How can a helix hold on to a surface where aromatic rings lie among small, polar and charged side chains? It has to cover the greasy patches without stranding the polar groups beside them. That is the problem posed by our target, an outer membrane protein beta-barrel domain-containing protein from Thalassomonas.

The target sequence: MFIRAAKIYFVLVLAWLSLMANSQDLPPEAAIAVGIEKQVALEQETTFNGVFISARKSLLTSLVLFGQWRFLEDSIAGNDFELQQQELQLGYRLSGYGDIIWLFSAGGQREQVKHSAAGFDSKTTETGLLAAIEANYQINFEQGVLLALEYREKQAHERYNFRAGYHYRPLPNWQFGFNLTLGYNDKFNHDLNEYRLIARYLF

The starting binder, a 75-residue minibinder: SELDARERQLEIATFQTFQKLVQVFKDMAAALKKASSEEEREAIYDKARKKDKKYLKMIREYAKQYKEVRALKAQ

This is the structural model for those sequences.
């Protein structure tokens, strides 16, 4: 995967935003989320821990732009790993049948892994496409659940992620959530779990 | 000290083994671009999976020994 592809996606998204911003009179919805994340690599029996920040903006009733940055780290046998990952996605939101809001999204990601031990350093960076389908069911004003299927293109393989989450909105501007993601490789072997605690501010 | 030297040796061996793992997946990706049948693709996956298991087993053993060295140094 090439950095040139990520640049192309970014430019296309910016051009789209320019067109939409001039053509719509809808109030924007925006949110910023932060939290902690734990990733358990089941075959390696290793755990990454860290933080994430994400942002979302509705450009139209049906059009959502969102991005995320996560920073995770781990250590094994004196070998230190730092993983940074950024992503940017454009999503199409559908509603109108029951209490389920569907979001279909696609975009790009950039992942950097730093690996150091005993005076040695190594750094790898890769980019790839991602796509997702999310169903968000609002149980009531305060509570909702989500299910998602996510595809991530990786340089040497592909990943398929299944996500389930619960979120609670005790105040008009604050939402808190927990997500579990089950990660599978391109042979559908379950080899990764991701856990998140999320605090989201709704503008 | 001898424990310090052993600790460093395990750190280096672990680092080198992780670098071999990276190469396994790069080699698999290159081979998959050339594959023309599902049977050929499956063989490529199986070869990489065997190497992956081998290197992960080595890393787990190094990590076990590293913990033992750290415990001895704490005495």
């Amino acid at each position: 995967m090439f950095i040139r592809a990520a640049k192309i996606y970014f430019v296309l998204v910016l051009a789209w935003l320019s067109l939409m911003a001039n053509s719509q009179d809808l109030p924007p919805e925006a949110a910023i989320a932060v939290g902690i994340e734990k990733q358990v690599a089941l075959e390696q029996e290793t755990t990454f821990n860290g933080v994430f920040i994400s942002a979302r903006k509705s450009l139209l009733t049906s059009l959502v732009l969102f991005g995320q940055w996560r920073f995770l780290e781990d250590s094994i046998a004196g070998n230190d790993f730092e993983l940074q990952q950024q992503e940017l996605q454009l999503g199409y939101r559908l509603s109108g049948y029951g209490d389920i809001i569907w979001l279909f999204s696609a975009g790009g990601q950039r992942e950097q892994v730093k690996h150091s031990a005993a005076g040695f350093d190594s750094k790898t960076t890769e980019t790839g496409l991602l796509a997702a389908i999310e169903a968000n069911y609002q149980i009531n004003f305060e509570q909702g659940v989500l299910l998602a299927l996510e595809y991530r293109e990786k340089q040497a393989h592909e990943r398929y992620n299944f996500r389930a989450g619960y979120h609670y909105r005790p105040l008009p501007n604050w939402q808190f959530g927990f997500n579990l993601t089950l990660g599978y490789n391109d042979k559908f072997n379950h080899d990764l779990n991701e856990y998140r605690l999320i605090a989201r501010y709704l503008f | 000290s001898e424990l310090d030297a052993r600790e460093r040796q395990l750190e280096i061996a672990t680092f080198q083994t992780f670098q071999k793992l990276v190469q396994v997946f790069k080699d698999m990706a290159a081979a998959l671009k050339k594959a023309s049948s599902e049977e050929e693709r499956e063989a490529i996956y199986d070869k990489a999976r065997k190497k992956d298991k081998k290197y992960l087993k080595m890393i787990r053993e190094y990590a076990k020994q590293y913990k033992e060295v750290r415990a001895l140094k704490a005495q």

All structures and outcomes here are inferred from computational prediction, not measured. Each candidate is compared with the reference, the best design so far, and every change is in the binder.

## R8W and R60I

The binder's Arg8 and Arg60 hydrogen-bond to the target backbone at Ala118 and Glu43, respectively. May I ask whether R8W with R60I is bad news for binding? Yes, very bad news in the prediction. No reliable pose emerges, perhaps because neither replacement can reproduce arginine's long-reaching hydrogen bonds.

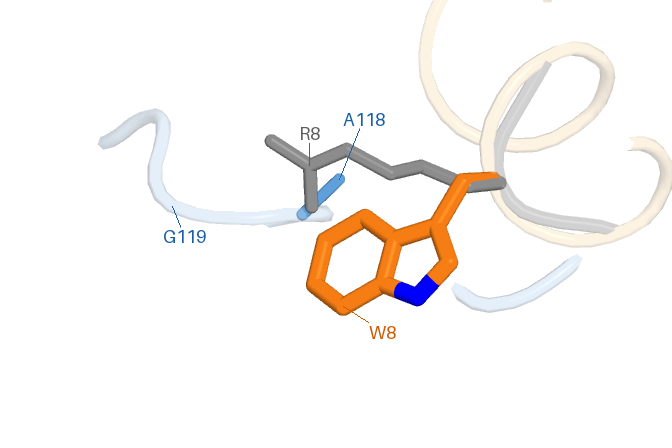
R8W overlaid on the earlier pose near Ala118, with the old side chain gray, the new one orange and target residues blue. These views use one predicted model apiece and draw its polar contacts as dashes; a bond that most other predictions lack is treated as absent in the text.

## R8I, F15V and Y66K

Besides Arg8, this candidate changes Phe15, nestled against the target's His115, Ala117, Phe120 and Ser122, and Tyr66, which covers its Ala77 and Gly78. Verdict on R8I, F15V and Y66K? Strongly detrimental, as modelled. The binder shifts, Ile8 and Lys66 find no lasting partner, and Val15 reaches only target Asn79. Valine is probably too small to replace the ring.

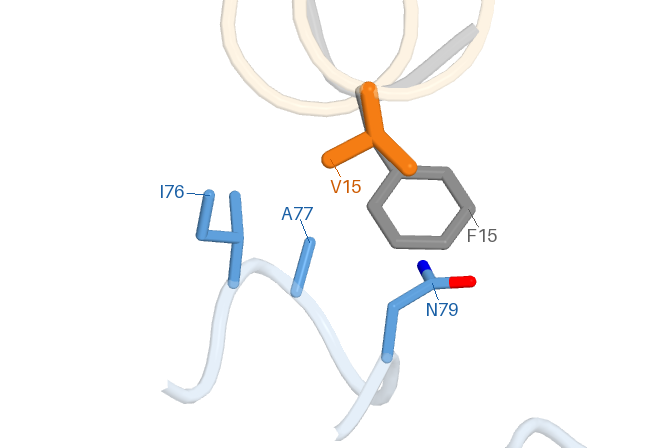
F15V near target Ile76, Ala77 and Asn79, with the old binder overlaid on the new pose.

## E11A and K51L

Glu11 touches target Gly78 and makes a backbone hydrogen bond to Asn79, while Lys51 has no regular target contact. Would you keep E11A with K51L or drop it? Keep it; predicted binding improves, and this becomes the reference. Ala11 preserves both contacts, and Phe15 gains target Ser116. A small side chain may sit more easily against this loop, though Leu51, still outside the interface, could contribute.

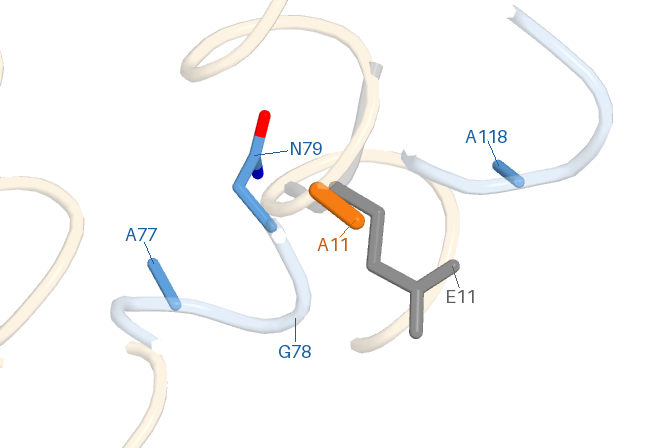
E11A beside target Gly78 and Asn79.

## F15L and A63T

Phe15 now touches seven target residues, and Ala63, on the second helix, rests against target Ile76. Are F15L and A63T likely to make the binder stickier? No, likely far less sticky. The placement becomes uncertain. Leucine is greasy but probably cannot match a ring's broad face.

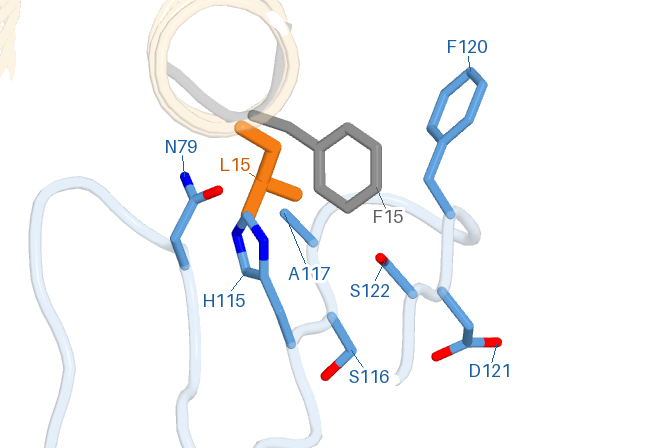
F15L overlaid on the earlier pose, among target His115, Ala117 and Phe120.

## A11E and D52A

Ala11 adjoins target Gly78, and Asp52 lies near a like charge, target Glu43. Any benefit from A11E and D52A? None; the pair is a large predicted liability, with no dependable pose. Restoring glutamate may undo the earlier gain, but the starting binder docked with it, so losing Asp52 may matter too.

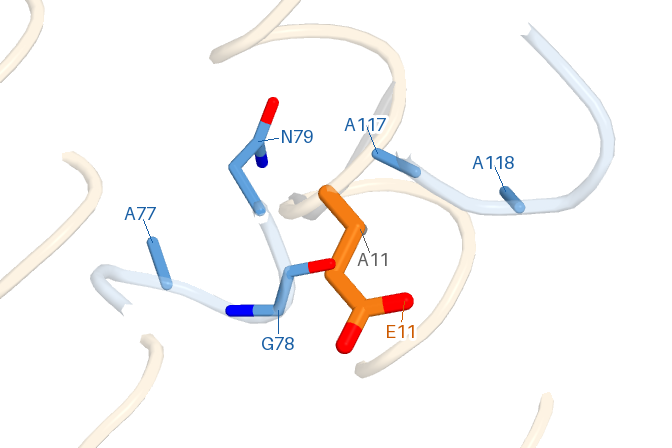
A11E overlaid on the earlier pose, near target Gly78 and Asn79.

## R8V and E42N

Arg8 bonds to target Ala118, whereas Glu42 only grazes target Lys187. Are R8V and E42N bad news? Yes, predicted binding falls sharply, and the model cannot settle on a placement. Arg8 has more to lose, making it the likelier cause.

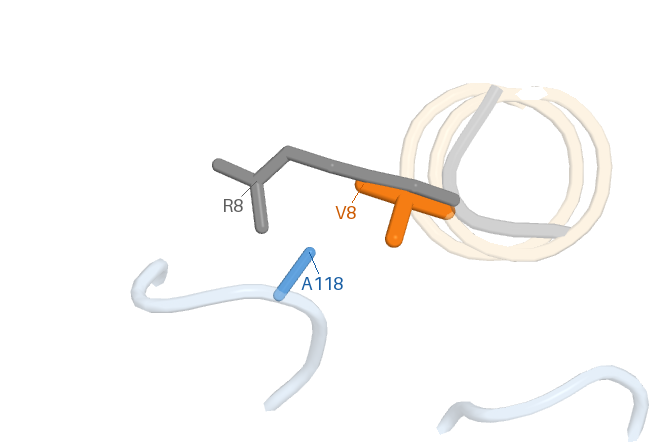
R8V overlaid on the earlier pose, beside target Ala118.

## R49I and L56H

Arg49 sits near the target's similarly charged Lys187, and Leu56 leans on its Glu43 and Gln44. What is the verdict on R49I and L56H? Neutral in the prediction, so the reference stays. Ile49 loses touch with the target, while His56 retains Gln44. Any relief of repulsion seems small or offset.

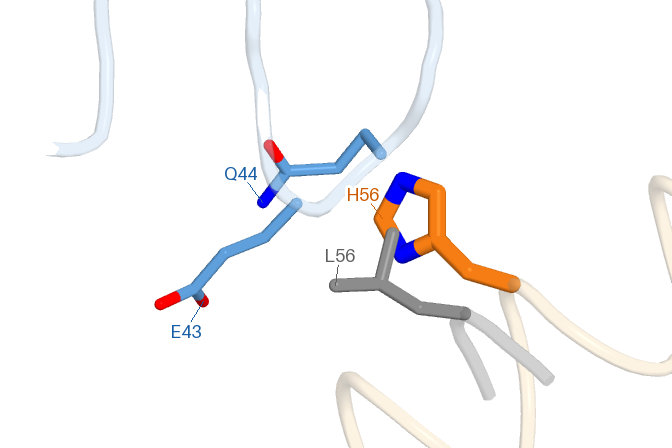
L56H beside target Glu43 and Gln44.

## I12V, V24A and R70M

Ile12 contacts target Ala118 and Phe120; Val24 and Arg70 have no consistent target partners. Keep or drop I12V, V24A and R70M? Drop them; predicted binding suffers badly. The pose moves, Val12 only brushes its partners, and Phe15 loses target Ser122. The contacts do not reveal which change is responsible.

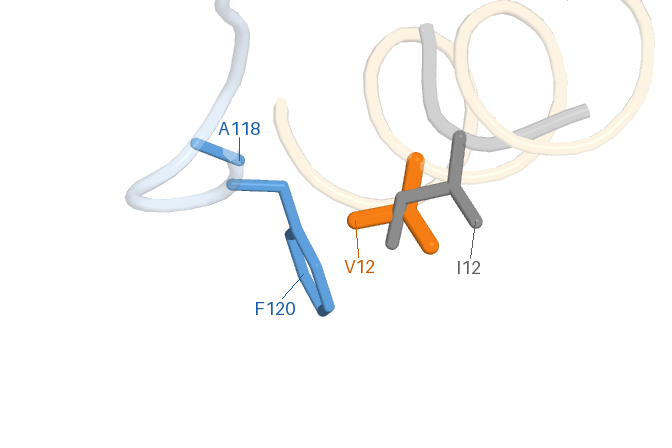
I12V beside target Ala118 and Phe120.

## A11E, I12V and R70M

Ala11 and Ile12 meet the target around Gly78 and Phe120, respectively, and Arg70 stays clear. Will A11E, I12V and R70M make the binder stickier? No, it is expected to be far less sticky, and no trustworthy pose appears. Each change has already featured in a losing candidate, so blame remains unassigned.

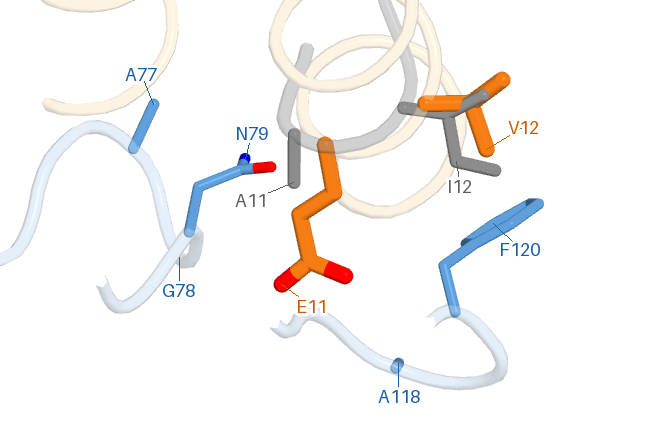
A11E and I12V near target Gly78, Asn79 and Phe120.

## F15L, E42Y and L56I

Phe15 lies against target His115 and Phe120, Glu42 skims its Lys187, and Leu56 meets its Glu43 and Gln44. Anything to gain from F15L, E42Y and L56I? No, the model predicts a heavy loss and cannot place the binder reliably. Leu15 has now fared poorly with different companions, which points toward the missing ring.

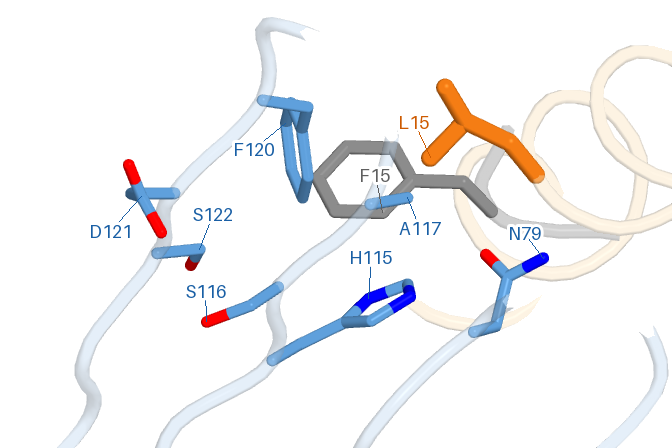
F15L among target His115, Ala117, Phe120 and Ser122.

## F15Y, F18H and Y45Q

Next to Phe15, Phe18 covers target Ile76, Phe81 and His115, while Tyr45 rests on target Lys187. Do F15Y, F18H and Y45Q spell bad news? No, neither good nor bad as computed, and the reference stands. Tyr15 keeps much of the packing and hydrogen-bonds to target Ser122 and the Asp121 backbone. His18 loses Ile76, and Gln45 just reaches target Asp186. Retaining both rings plausibly preserves the fit.

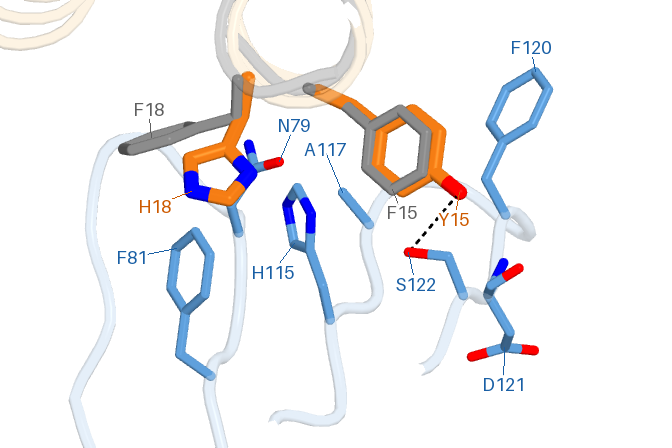
F15Y and F18H among target Phe81, His115, Phe120, Asp121 and Ser122.

## R8H and L56E

Arg8 holds target Ala118, and Leu56 touches target Glu43 and Gln44. Your verdict on R8H and L56E? Severely detrimental in the model, with no credible pose. Histidine may be too short for arginine's bond, and Glu56 could repel Glu43.

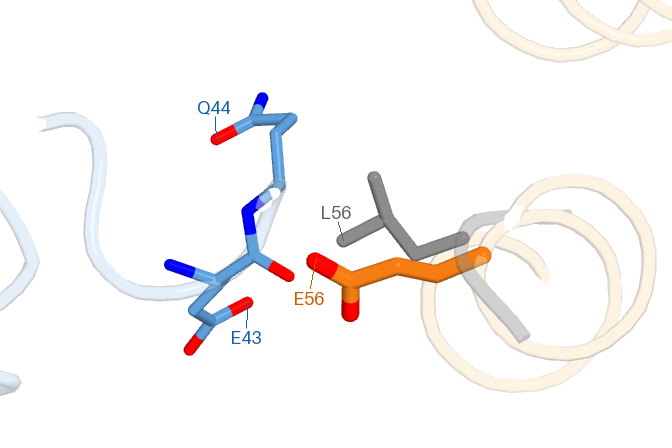
L56E overlaid on the earlier pose, near target Glu43 and Gln44.

## R8Y and R49S

These two arginines lie by target Ala118 and Lys187, respectively. Would you keep R8Y with R49S? Drop it; computed binding is far worse and the placement doubtful. An earlier candidate gave up Arg49 without net cost, so suspicion falls on losing Arg8.

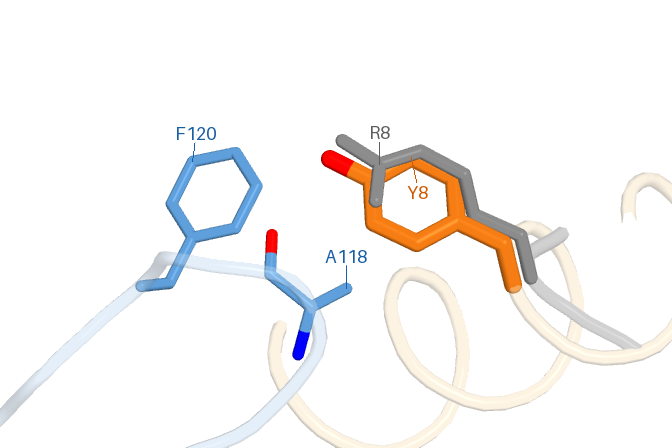
R8Y overlaid on the earlier pose, near target Ala118 and Phe120.

## A11M and F25L

Ala11 sits against target Gly78, and Phe25 against target Ala156. Should A11M and F25L give a stickier binder? No, a much less sticky one is predicted, without a well-defined pose. Methionine may crowd the loop, or leucine may cover too little surface.

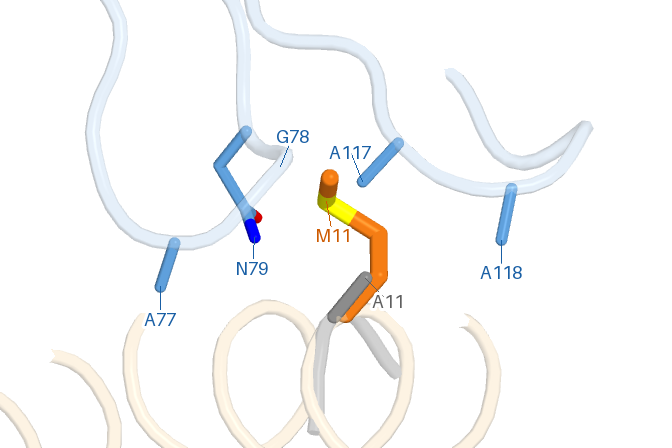
A11M overlaid on the earlier pose, beside target Gly78 and Asn79.

## I12V, V22K and I44A

Ile12 touches target Ala118 and Phe120, while Val22 and Ile44 make no persistent target contact. Any benefit from I12V, V22K and I44A? Yes, a large predicted benefit, and all three enter the new reference. Val12 keeps Phe120, and Lys22 hydrogen-bonds to target Ser122 and Thr124. The binder's Phe25 gains target Phe188 and His190, and its Met28 gains Phe188. Lysine's reach to two hydroxyls is an attractive explanation, though untested alone. Val12 evidently need not be harmful.

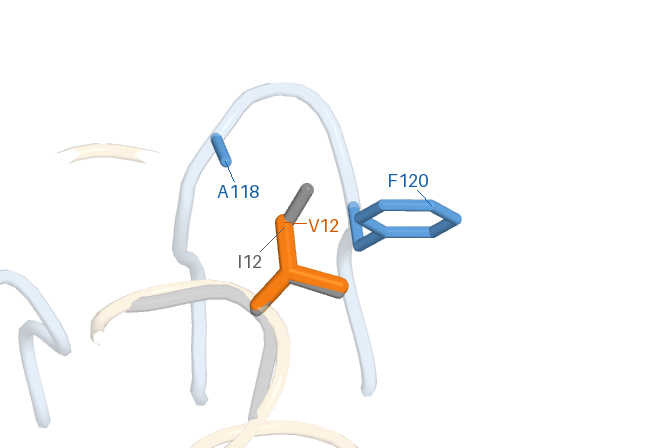
I12V next to target Ala118 and Phe120.

## R8Y and K22A

Arg8 bonds to target Ala118, and Lys22 to target Ser122 and Thr124. Might R8Y with K22A be bad news? Yes, the predicted loss is large, and the docking becomes unreliable. Removing both sets of hydrogen bonds probably loosens the first helix.

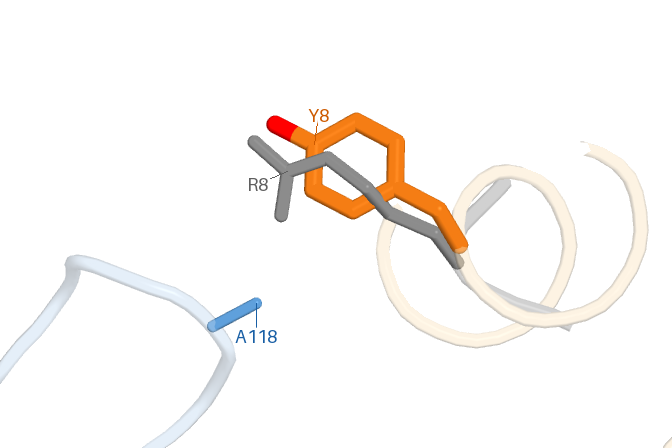
R8Y beside target Ala118.

## R8L, V12W and A63Y

Arg8, Val12 and Ala63 contact the target's Ala118, Phe120 and Ile76, respectively. And the verdict on R8L, V12W and A63Y? Detrimental in the prediction, plainly but not drastically. Leu8 hardly reaches Ala118, Trp12 keeps Phe120, and Tyr63 spreads over target Thr46, Ile76 and Ala77. Binder Phe18 loses Ile76, and Phe15 loses target Asp121. The added bulk apparently cannot repay these losses and arginine's missing bond.

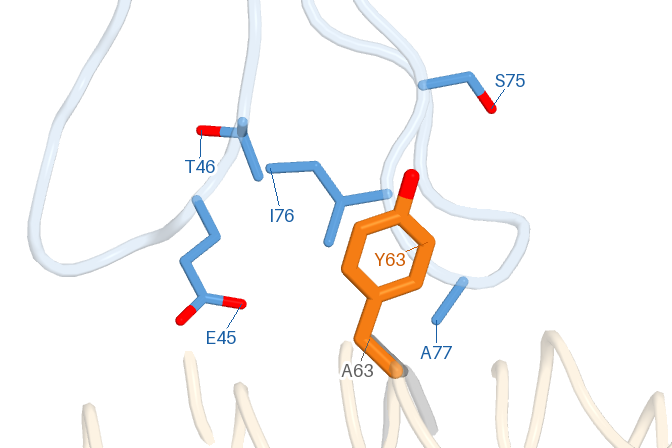
A63Y near target Thr46, Ile76 and Ala77.

## F18M, Q19Y and Y66D

Phe18 covers target Ile76, Phe81 and His115, Gln19 bonds to its Ser122, and Tyr66 lies over its Ala77 and Gly78. Keep F18M, Q19Y and Y66D, or drop them? Drop them; modelled binding suffers greatly. Met18 keeps the old partners and adds target Asn79, but Tyr19 disengages and Asp66 retains only Ala77. Binder Arg8 and Ala11 also lose hold of Ala118 and Gly78, suggesting that this end of the interface loosens.

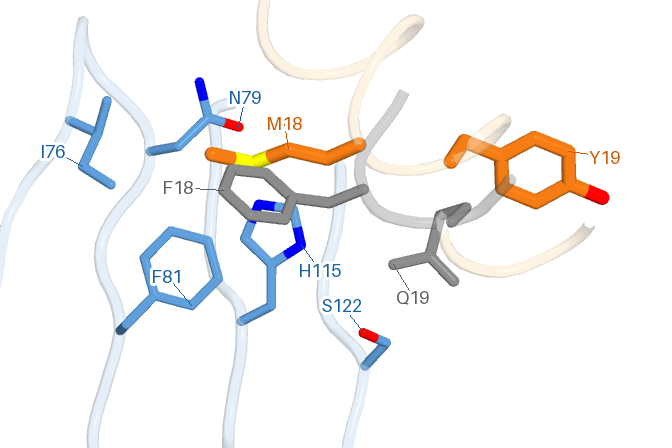
F18M and Q19Y near target Ile76, Phe81, His115 and Ser122.

## What the target asks for

The best design carries E11A, I12V, V22K, I44A and K51L. It is predicted to bind far better than the start, with a confidently modelled interface.

Its sequence: SELDARERQLAVATFQTFQKLKQVFKDMAAALKKASSEEEREAAYDKARKLDKKYLKMIREYAKQYKEVRALKAQ

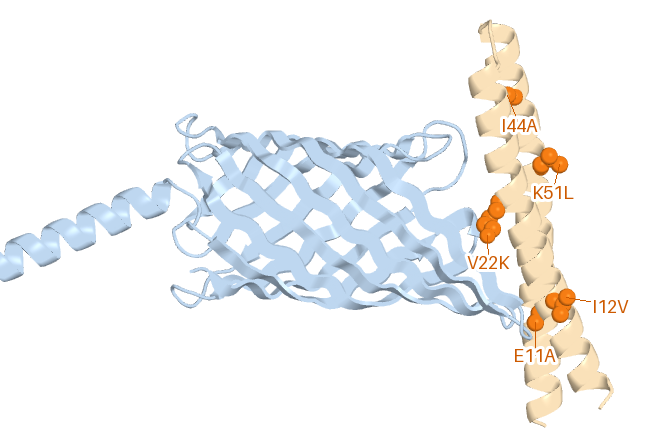
The final complex, with the target pale blue, the binder pale orange and side chains that differ from the start as orange spheres.

The predictions favor a first helix with arginine at 8 for the target's Ala118 backbone, alanine at 11 beside its Gly78, and an aromatic ring at 15 against its His115 and Phe120. Phe18 covers target Ile76 and Phe81, polar Gln19 and Lys22 serve the hydroxyls around target Ser122, and hydrophobic Phe25 and Met28 meet target Phe188.

On the second helix, the favored design uses Arg49, Asp52 and Arg60 to hydrogen-bond with the target's Lys187 backbone, His190 and Glu43 backbone, respectively, and Tyr66 to cover its Ala77 and Gly78.

The predictions argue against replacing Arg8, putting valine or leucine at 15, or lengthening the side chain at 11. Because every change came in company, these preferences remain inferences from combinations.